Target, a PilZ domain-containing protein: MIELRKSPRITVTWRAGVKLPDGKLVLAKLVNISAEGVLLHTTENLIPQRSYPMLIEIPGIFQESQIYKVSCKGTIRHAILSGEVYHVGIQLSEMSELHTELVTAWISKTAHLS

Starting antibody Fv, with the heavy chain (HC) and light chain (LC) each numbered sequentially: VH: QVQLQESGPGLVKPSETLSLTCTVSGFSLDENELHWVRQAPGKGLEWLGVIDIFDTTDYNTPFTSRLTISVDTSKNQFSLKLSSVTAADTAVYYCARNGFTLDFHWGQGTLVTVSS VL: EIVLTQSPDFQSVTPKEKVTITCRASQSIFRGLHWYQQKPDQSPKLLIKHASTLESGIPSRFSGSGSGTDFTLTINSLEAEDAATYYCQQGLVFPYTFGQGTKLEIK

In silico complex, binder last:
């Protein structure tokens, strides 16, 4: 299956979290990101077609010790168990124009370095 | 309709703890960043801190040792405590919320005077 | 910490004239700048978010522009009720910071 994407993706090792309806916080490793979506690695099985509040920690472009906390919502598109870790594809929504610009800046920076 | 209303004592003695509550309606506390900002009389606006949707707090540097922000979702309230106050802490205190689109909405403000 | 510097600190303005207020950030904040109006004894009122987006219910004589470090609030035809103090605010990274304010008065 070929997935057609509107935006380039970059490989990262950032932190993210998902808030479940019961208030439980699920921590995850964010392994790639585009303006429209992310791939997470987590120990929790997240239900496809459900939307959850999310927080993504994005390092600053010029000072990586400065962390931007990006609030958004994510719709689970797939969750695949591989070993002991779920690989969870998420479509992002309700992300501010400002935070989208930060992601785009990171994608541009990474493209220039590769 | 998003609404925020500050409440608490208008007068606090020096060295005591300033304690304020923000009562909210029109939005979910657990999907919003919850902020406190203050303005000393005749001065500009000063951001105090935030509690995020994961209940993690971030405080402005001068206040890290004295400020506590907390949430009570069952009461639709979040709170500020500022310990060891002095006359320099006299200000109008605003609560505010920031949603996913970063749309900052303010309460009406409450004046707190620190005086013996 | 990101320092925001507004200019001017004070301006006396004739009605119907164009007013320009600037805000300069100490580092790039992309379009993460907001403009507020504050009248005496009132809470700040959001005018412009994300550098250039006019908040619902705000008159079209207000506009904002800029990105990166240099931002401008413009009032194209000043009305008497626009006498107020104006603040810029960066809402990209904690701690959030405000400019020192620009007070507009009517001549």

Every structure and outcome here is a model's prediction, and none comes from an experiment.

## Round 1: LC F30H

LC F30H is predicted to destabilize the complex severely relative to the starting design, the first parent. LC Phe30, in CDR-L1, rests against Leu102 and Ala105 on a target helix. With histidine, no reliable binding mode emerges, perhaps because a smaller, more polar ring suits this nonpolar patch poorly.

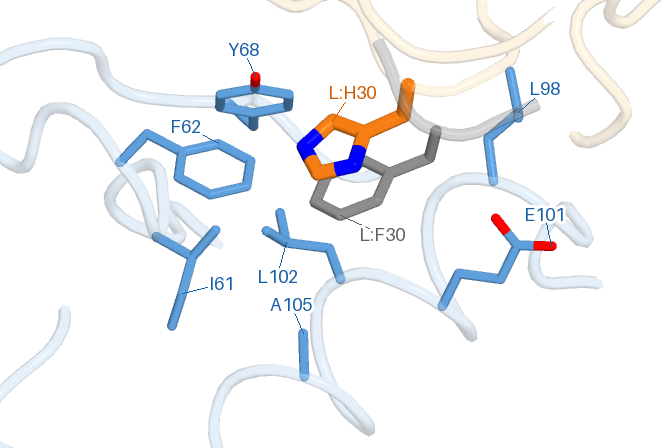
LC F30H, with the old side chain in gray, the new one in orange, and target residues including Phe62, Leu102 and Ala105 in blue. These views use one predicted model apiece and draw its polar contacts as dashes; a bond that most other predictions lack is treated as absent in the text.

## Round 2: HC F54N

HC F54N brings a large predicted destabilization. In CDR-H2, HC Phe54 covers Gly17, Val18, Leu25 and Leu55 on the target's strands. The variant cannot be placed with confidence, and a likely reason is that a short, polar amide cannot bury this hydrophobic surface.

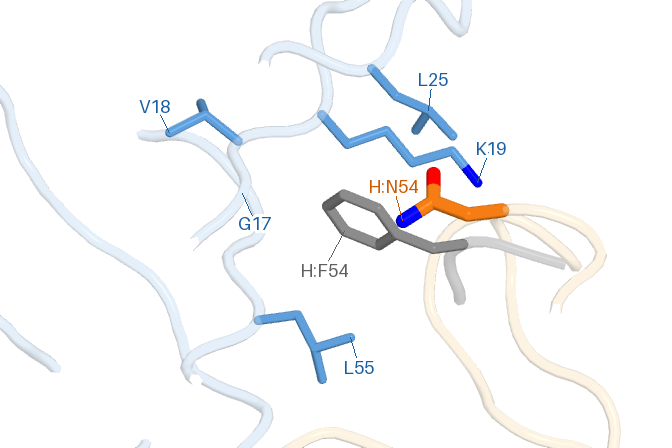
HC F54N overlaid on the parent's pose, near target Gly17, Val18, Leu25 and Leu55.

## Round 3: HC I53M

HC I53M is predicted to destabilize the complex strongly. HC Ile53 makes a backbone hydrogen bond with target Lys19, while the methionine variant has no well-defined position on the target. That bond does not explain the loss, though a β-branched side chain may help hold CDR-H2 in shape.

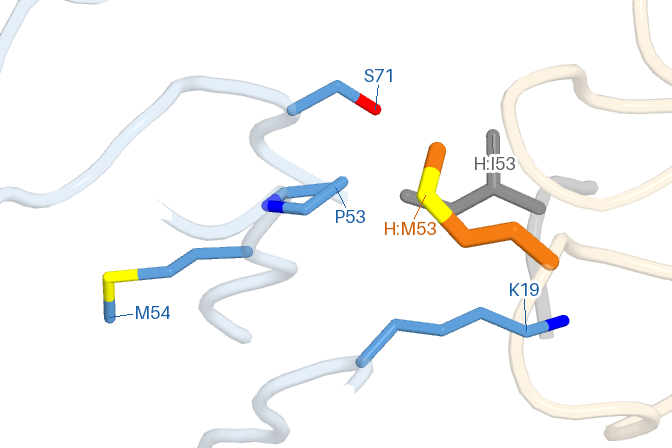
HC I53M beside target Lys19, Pro53, Met54 and Ser71.

## Round 4: HC F54Q

With HC F54Q, the modelled complex is far less stable. The ring covering target Gly17, Val18, Leu25 and Leu55 is removed, and the binding mode becomes uncertain. Glutamine reaches farther than asparagine yet also fails, suggesting that length cannot make up for a missing nonpolar face.

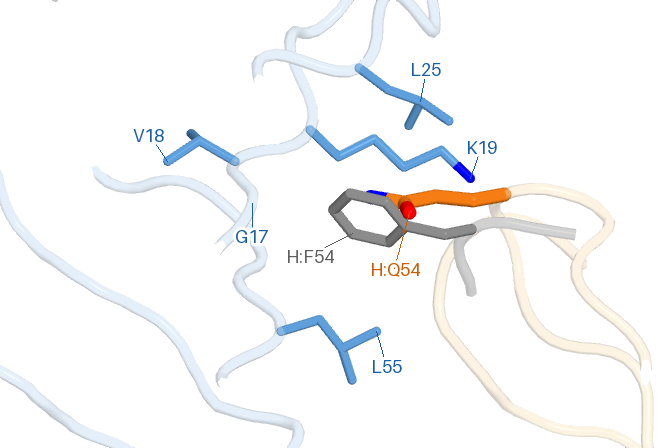
HC F54Q superimposed on the parent's pose, with target Gly17, Val18, Leu25 and Leu55.

## Round 5: HC D30S and HC F100Y

Together, HC D30S and HC F100Y are predicted to stabilize the complex, and this variant becomes the parent. HC Ser30 keeps the backbone hydrogen bond that aspartate makes with target Lys19. In CDR-H3, HC Tyr100 lies against target Ser71, Cys72, Lys73 and Glu94, just as phenylalanine does. A hydroxyl may suit these fairly polar surroundings, but the unchanged contacts neither explain the gain nor assign it to one swap.

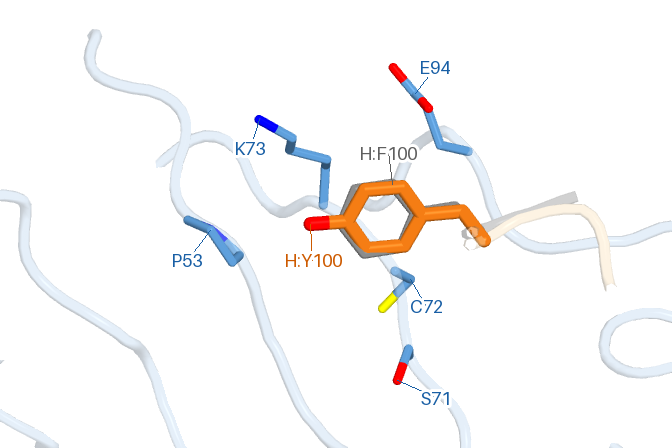
HC F100Y with target Ser71, Cys72, Lys73 and Glu94.

## Round 6: HC I53Q and LC G32A

Pairing HC I53Q with LC G32A is predicted to destabilize the complex greatly. In the parent, HC Ile53 has its backbone bond to target Lys19 and LC Gly32 grazes target Leu98. The variant gives no trustworthy contacts. Round 3 makes the loss of isoleucine a plausible cause, although the alanine could contribute.

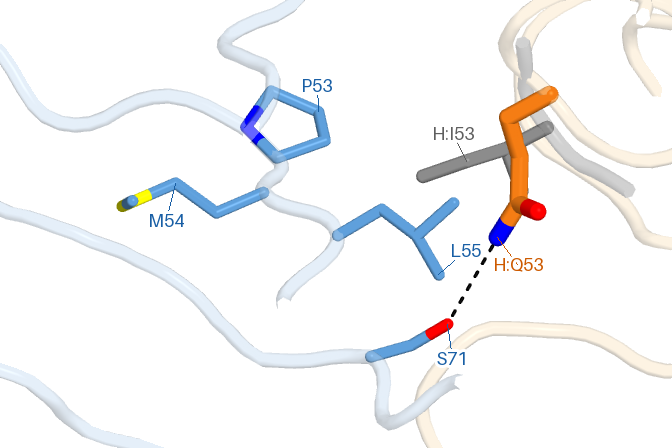
HC I53Q near target Pro53, Met54, Leu55 and Ser71.

## Round 7: LC Q27I and LC V93M

LC Q27I with LC V93M leaves predicted stability about the same, so the parent stays. LC Gln27 hydrogen-bonds to target Gln66, whereas isoleucine finds no lasting partner. In CDR-L3, LC Met93 meets target Gln66 and Tyr68 as valine does. Either both positions are tolerant, or the two effects cancel.

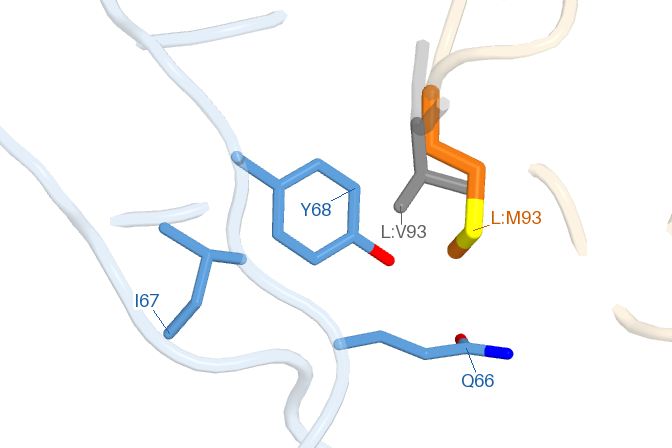
LC V93M alongside target Gln66, Ile67 and Tyr68.

## Round 8: HC D52K and HC Y100R

The prediction for HC D52K plus HC Y100R is severe destabilization. The parent's HC Asp52 forms a salt bridge with target Lys69, and HC Tyr100 contacts target Ser71, Cys72, Lys73 and Glu94. Both swaps put positive charge near a target lysine, so repulsion may be why no convincing arrangement appears.

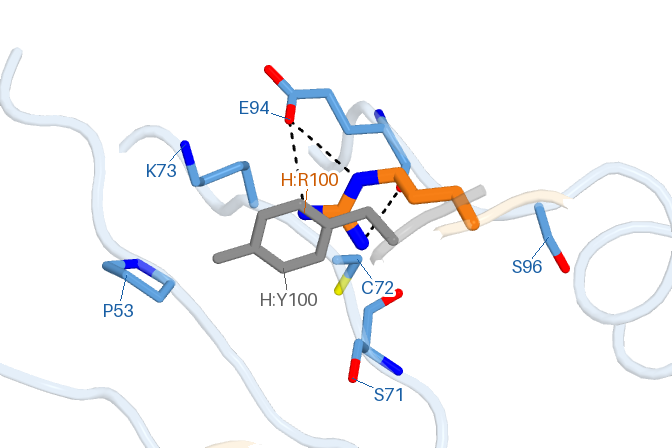
HC Y100R among target Ser71, Cys72, Lys73 and Glu94.

## Round 9: HC F54Y and LC Q27H

HC F54Y and LC Q27H are jointly predicted to destabilize the complex by a wide margin. In this parent, HC Phe54 covers target Gly17, Val18, Leu25, Leu27 and Leu55, and LC Gln27 bonds to target Gln66. The variant's placement is unresolved. Since round 7 gives up LC Gln27 without net harm, burying a tyrosine hydroxyl in the hydrophobic patch is the likelier problem, though it is not tested alone.

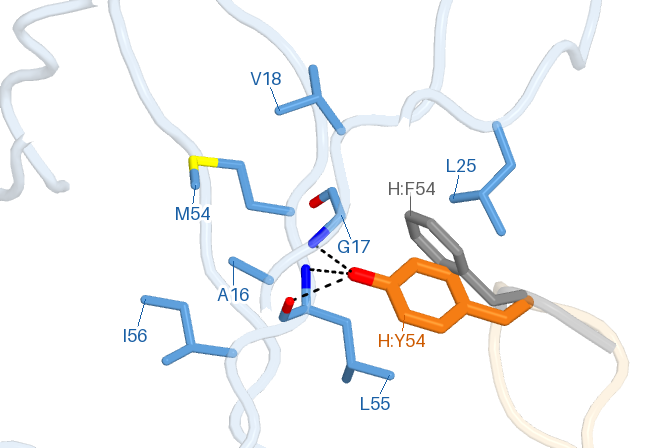
HC F54Y next to target Gly17, Val18, Leu25 and Leu55.

## Round 10: LC G32A and LC L92I

Combining LC G32A and LC L92I is predicted to destabilize the complex. LC Ala32 sits against target Leu98, which glycine hardly reaches, and LC Ile92 retains leucine's contacts with target Tyr68 and Leu98. No lost contact accounts for the result. The added methyl or the shifted branch may fit awkwardly around target Leu98.

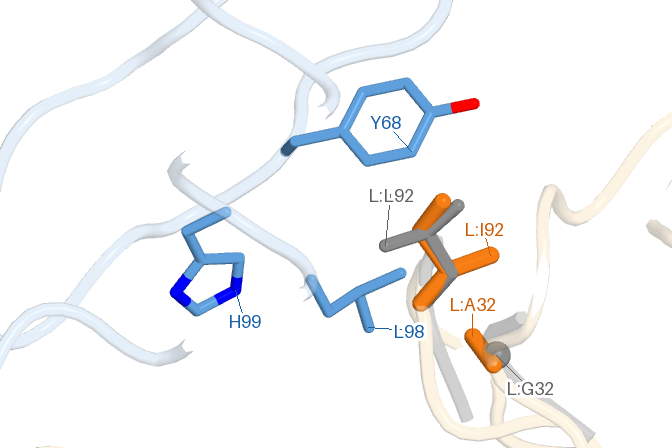
LC L92I and LC G32A with target Tyr68, Leu98 and His99.

## Round 11: LC F30T and LC F94N

LC F30T with LC F94N makes the predicted complex much less stable. The parent sets LC Phe30 against target Leu102 and Ala105, and LC Phe94 against target Lys69. Trading both rings for small polar groups leaves no dependable binding mode. Lost nonpolar surface is a reasonable explanation, consistent with round 1, but each swap's share is unknown.

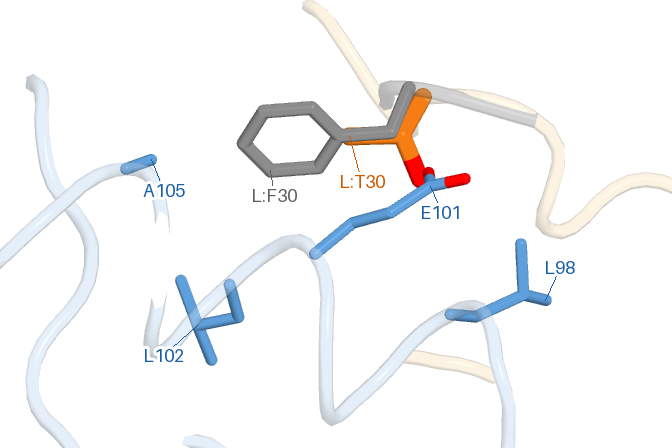
LC F30T near target Leu98, Glu101, Leu102 and Ala105.

## Round 12: HC D52K and LC V93H

HC D52K alongside LC V93H is predicted to destabilize the complex sharply. The swaps remove the acid that pairs with target Lys69 and the valine lying on target Gln66 and Tyr68, and the new contacts cannot be read reliably. Both variants carrying HC Lys52 fare very badly, which implicates the charge reversal without isolating it.

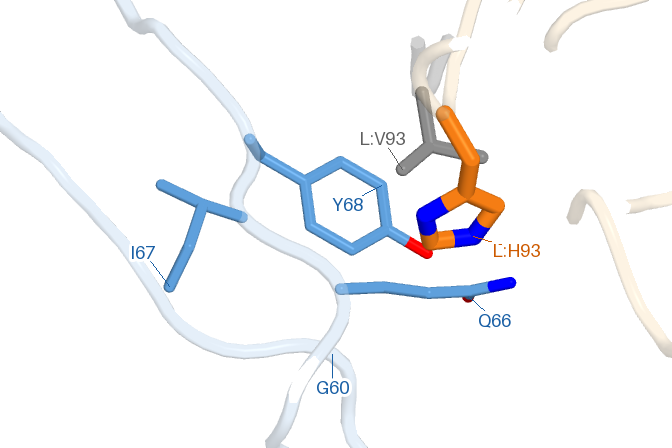
LC V93H overlaid on the parent's pose, beside target Gln66, Ile67 and Tyr68.

## Round 13: HC F54D and LC F30W

For HC F54D with LC F30W, the predicted destabilization is large. The parent's HC Phe54 covers the hydrophobic strand patch around target Val18 and Leu55, while LC Phe30 meets target Leu102 and Ala105. The variant has no clear placement. Aspartate would be costly to bury and tryptophan may be too bulky, but the sensitivity of HC position 54 prevents a separate verdict on tryptophan.

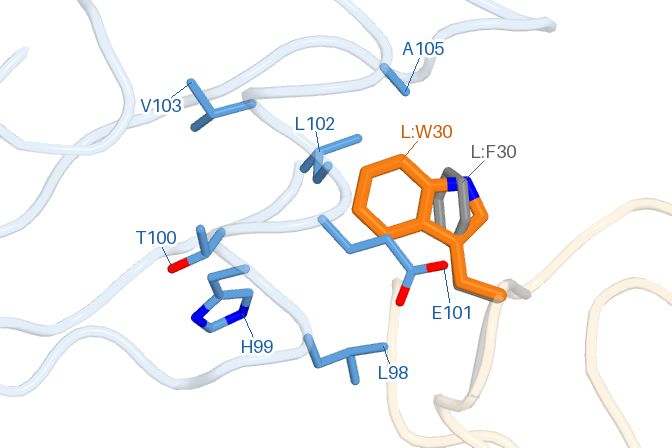
LC F30W laid onto the parent's pose, with target Leu98, Glu101, Leu102 and Ala105.

## Round 14: HC Y100F and HC L102M

HC Y100F plus HC L102M is predicted to destabilize the complex heavily. In the parent, HC Tyr100 lies along target Ser71 to Lys73 and Glu94, and HC Leu102 nestles against target Ser96, Leu98 and His99. The variant yields no credible geometry. Because the starting design accommodates HC Phe100, suspicion falls more on the flexible methionine, though the pair cannot prove it.

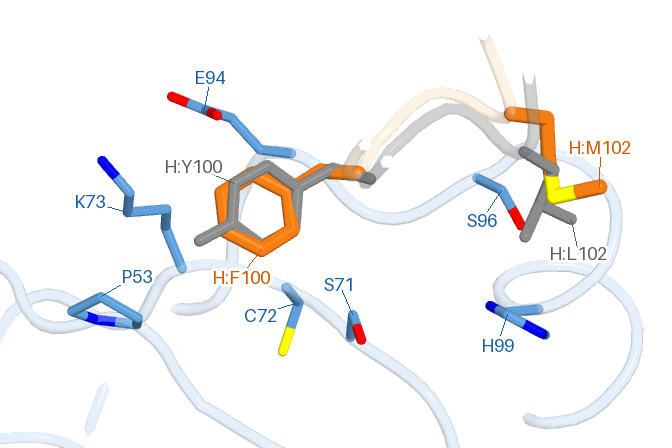
HC Y100F and HC L102M with target Ser71, Lys73, Glu94, Ser96 and His99.

## Round 15: LC G91V

LC G91V is predicted to stabilize the complex greatly, and it joins the round 5 swaps in a new parent. LC Gly91, in CDR-L3, has no persistent target contact, while valine brushes target Leu98. Elsewhere, HC Ile53 gains contact with target Pro53, and LC Leu92 with target Leu102. The direct contact seems too light for so large an effect, so valine may also stiffen the loop or fill space that helps seat both chains.

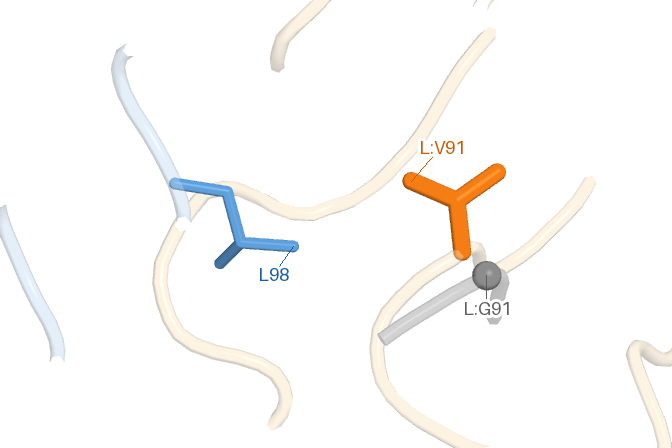
LC G91V beside target Leu98.

## Round 16: LC R31K

LC R31K has essentially no effect on predicted stability and is not carried forward. Although LC Arg31 forms salt bridges with target Glu97 and Glu101 in the starting design, it only skims target Leu98 and Glu101 in this parent. Lysine does the same and preserves the positive charge.

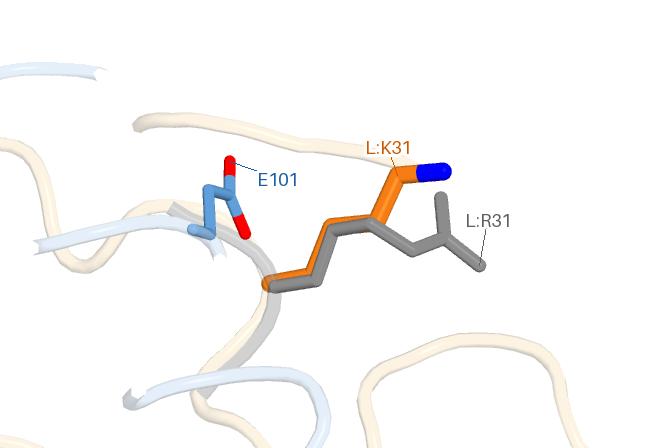
LC R31K next to target Glu101.

## Round 17: LC R31Q

LC R31Q is predicted to destabilize the complex strongly. Glutamine keeps arginine's faint contacts with target Leu98 and Glu101 and adds one with Glu97. LC Ser28 now meets target Phe62, but HC Ile53 loses target Pro53 and LC Leu92 loses target Leu102. Given that lysine is tolerated, a positive charge near the helix's glutamates probably helps position the antibody even without close contact.

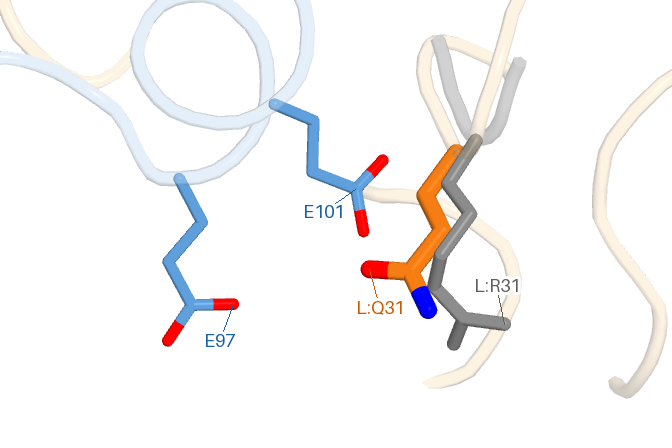
LC R31Q with target Glu97 and Glu101.

## Round 18: HC T101Q and LC V91I

HC T101Q with LC V91I is predicted to stabilize the complex, and both swaps are kept. HC Thr101 only grazes target Ser96, whereas the longer glutamine hydrogen-bonds to target Glu94. LC Ile91, one carbon larger than valine, turns a light touch on target Leu98 into firm contact, although HC Ile53 loses target Pro53. Either new interaction could account for the gain.

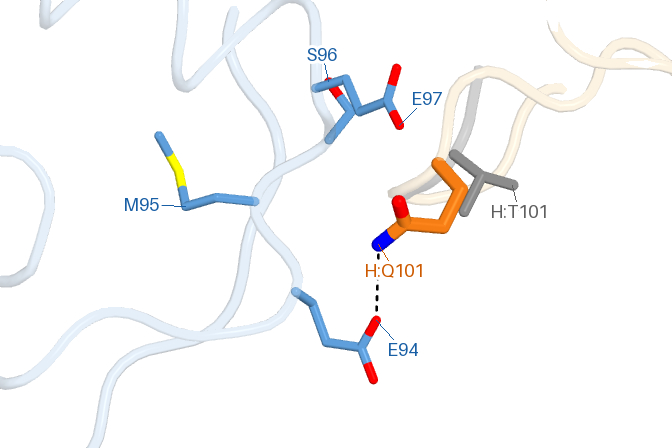
HC T101Q near target Glu94, Met95, Ser96 and Glu97.

## What the predictions favor

The best design is the round 18 variant, carrying HC D30S, HC F100Y, HC T101Q and LC G91I. Its complex is modelled with confidence and predicted to be far more stable than the starting one.

Final sequence: VH: QVQLQESGPGLVKPSETLSLTCTVSGFSLSENELHWVRQAPGKGLEWLGVIDIFDTTDYNTPFTSRLTISVDTSKNQFSLKLSSVTAADTAVYYCARNGYQLDFHWGQGTLVTVSS VL: EIVLTQSPDFQSVTPKEKVTITCRASQSIFRGLHWYQQKPDQSPKLLIKHASTLESGIPSRFSGSGSGTDFTLTINSLEAEDAATYYCQQILVFPYTFGQGTKLEIK

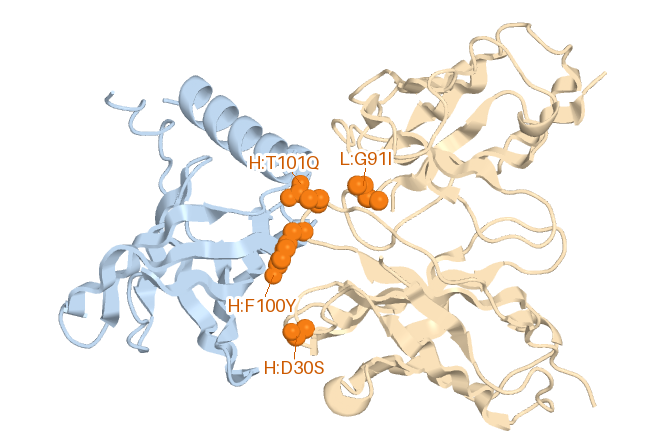
The whole final complex, with the target in pale blue, the binder in pale orange, and side chains that differ from the start as orange spheres.

The predictions favor phenylalanine on two nonpolar patches: HC Phe54 on the target strands around Val18, Leu25 and Leu55, and LC Phe30 on the target helix at Leu102 and Ala105, where it also reaches loop residues Ile61 and Phe62. Around target Leu98, they favor branched aliphatic side chains, namely LC Ile91, LC Leu92 and HC Leu102.

They also favor complementary charges, with HC Asp52 facing target Lys69, HC Glu31 facing target Lys73 (a pairing never varied), and arginine or lysine at LC position 31 near target Glu97 and Glu101. HC Tyr100 and HC Gln101 appear to suit the polar surface around target Glu94, though each arrives with a second swap.

The changes to avoid are polar replacements for either phenylalanine, loss of HC Ile53, glycine at LC position 91, neutral glutamine at LC position 31 and, probably, positive charge facing the target's lysines. Even conservative swaps at this interface can carry a large predicted cost.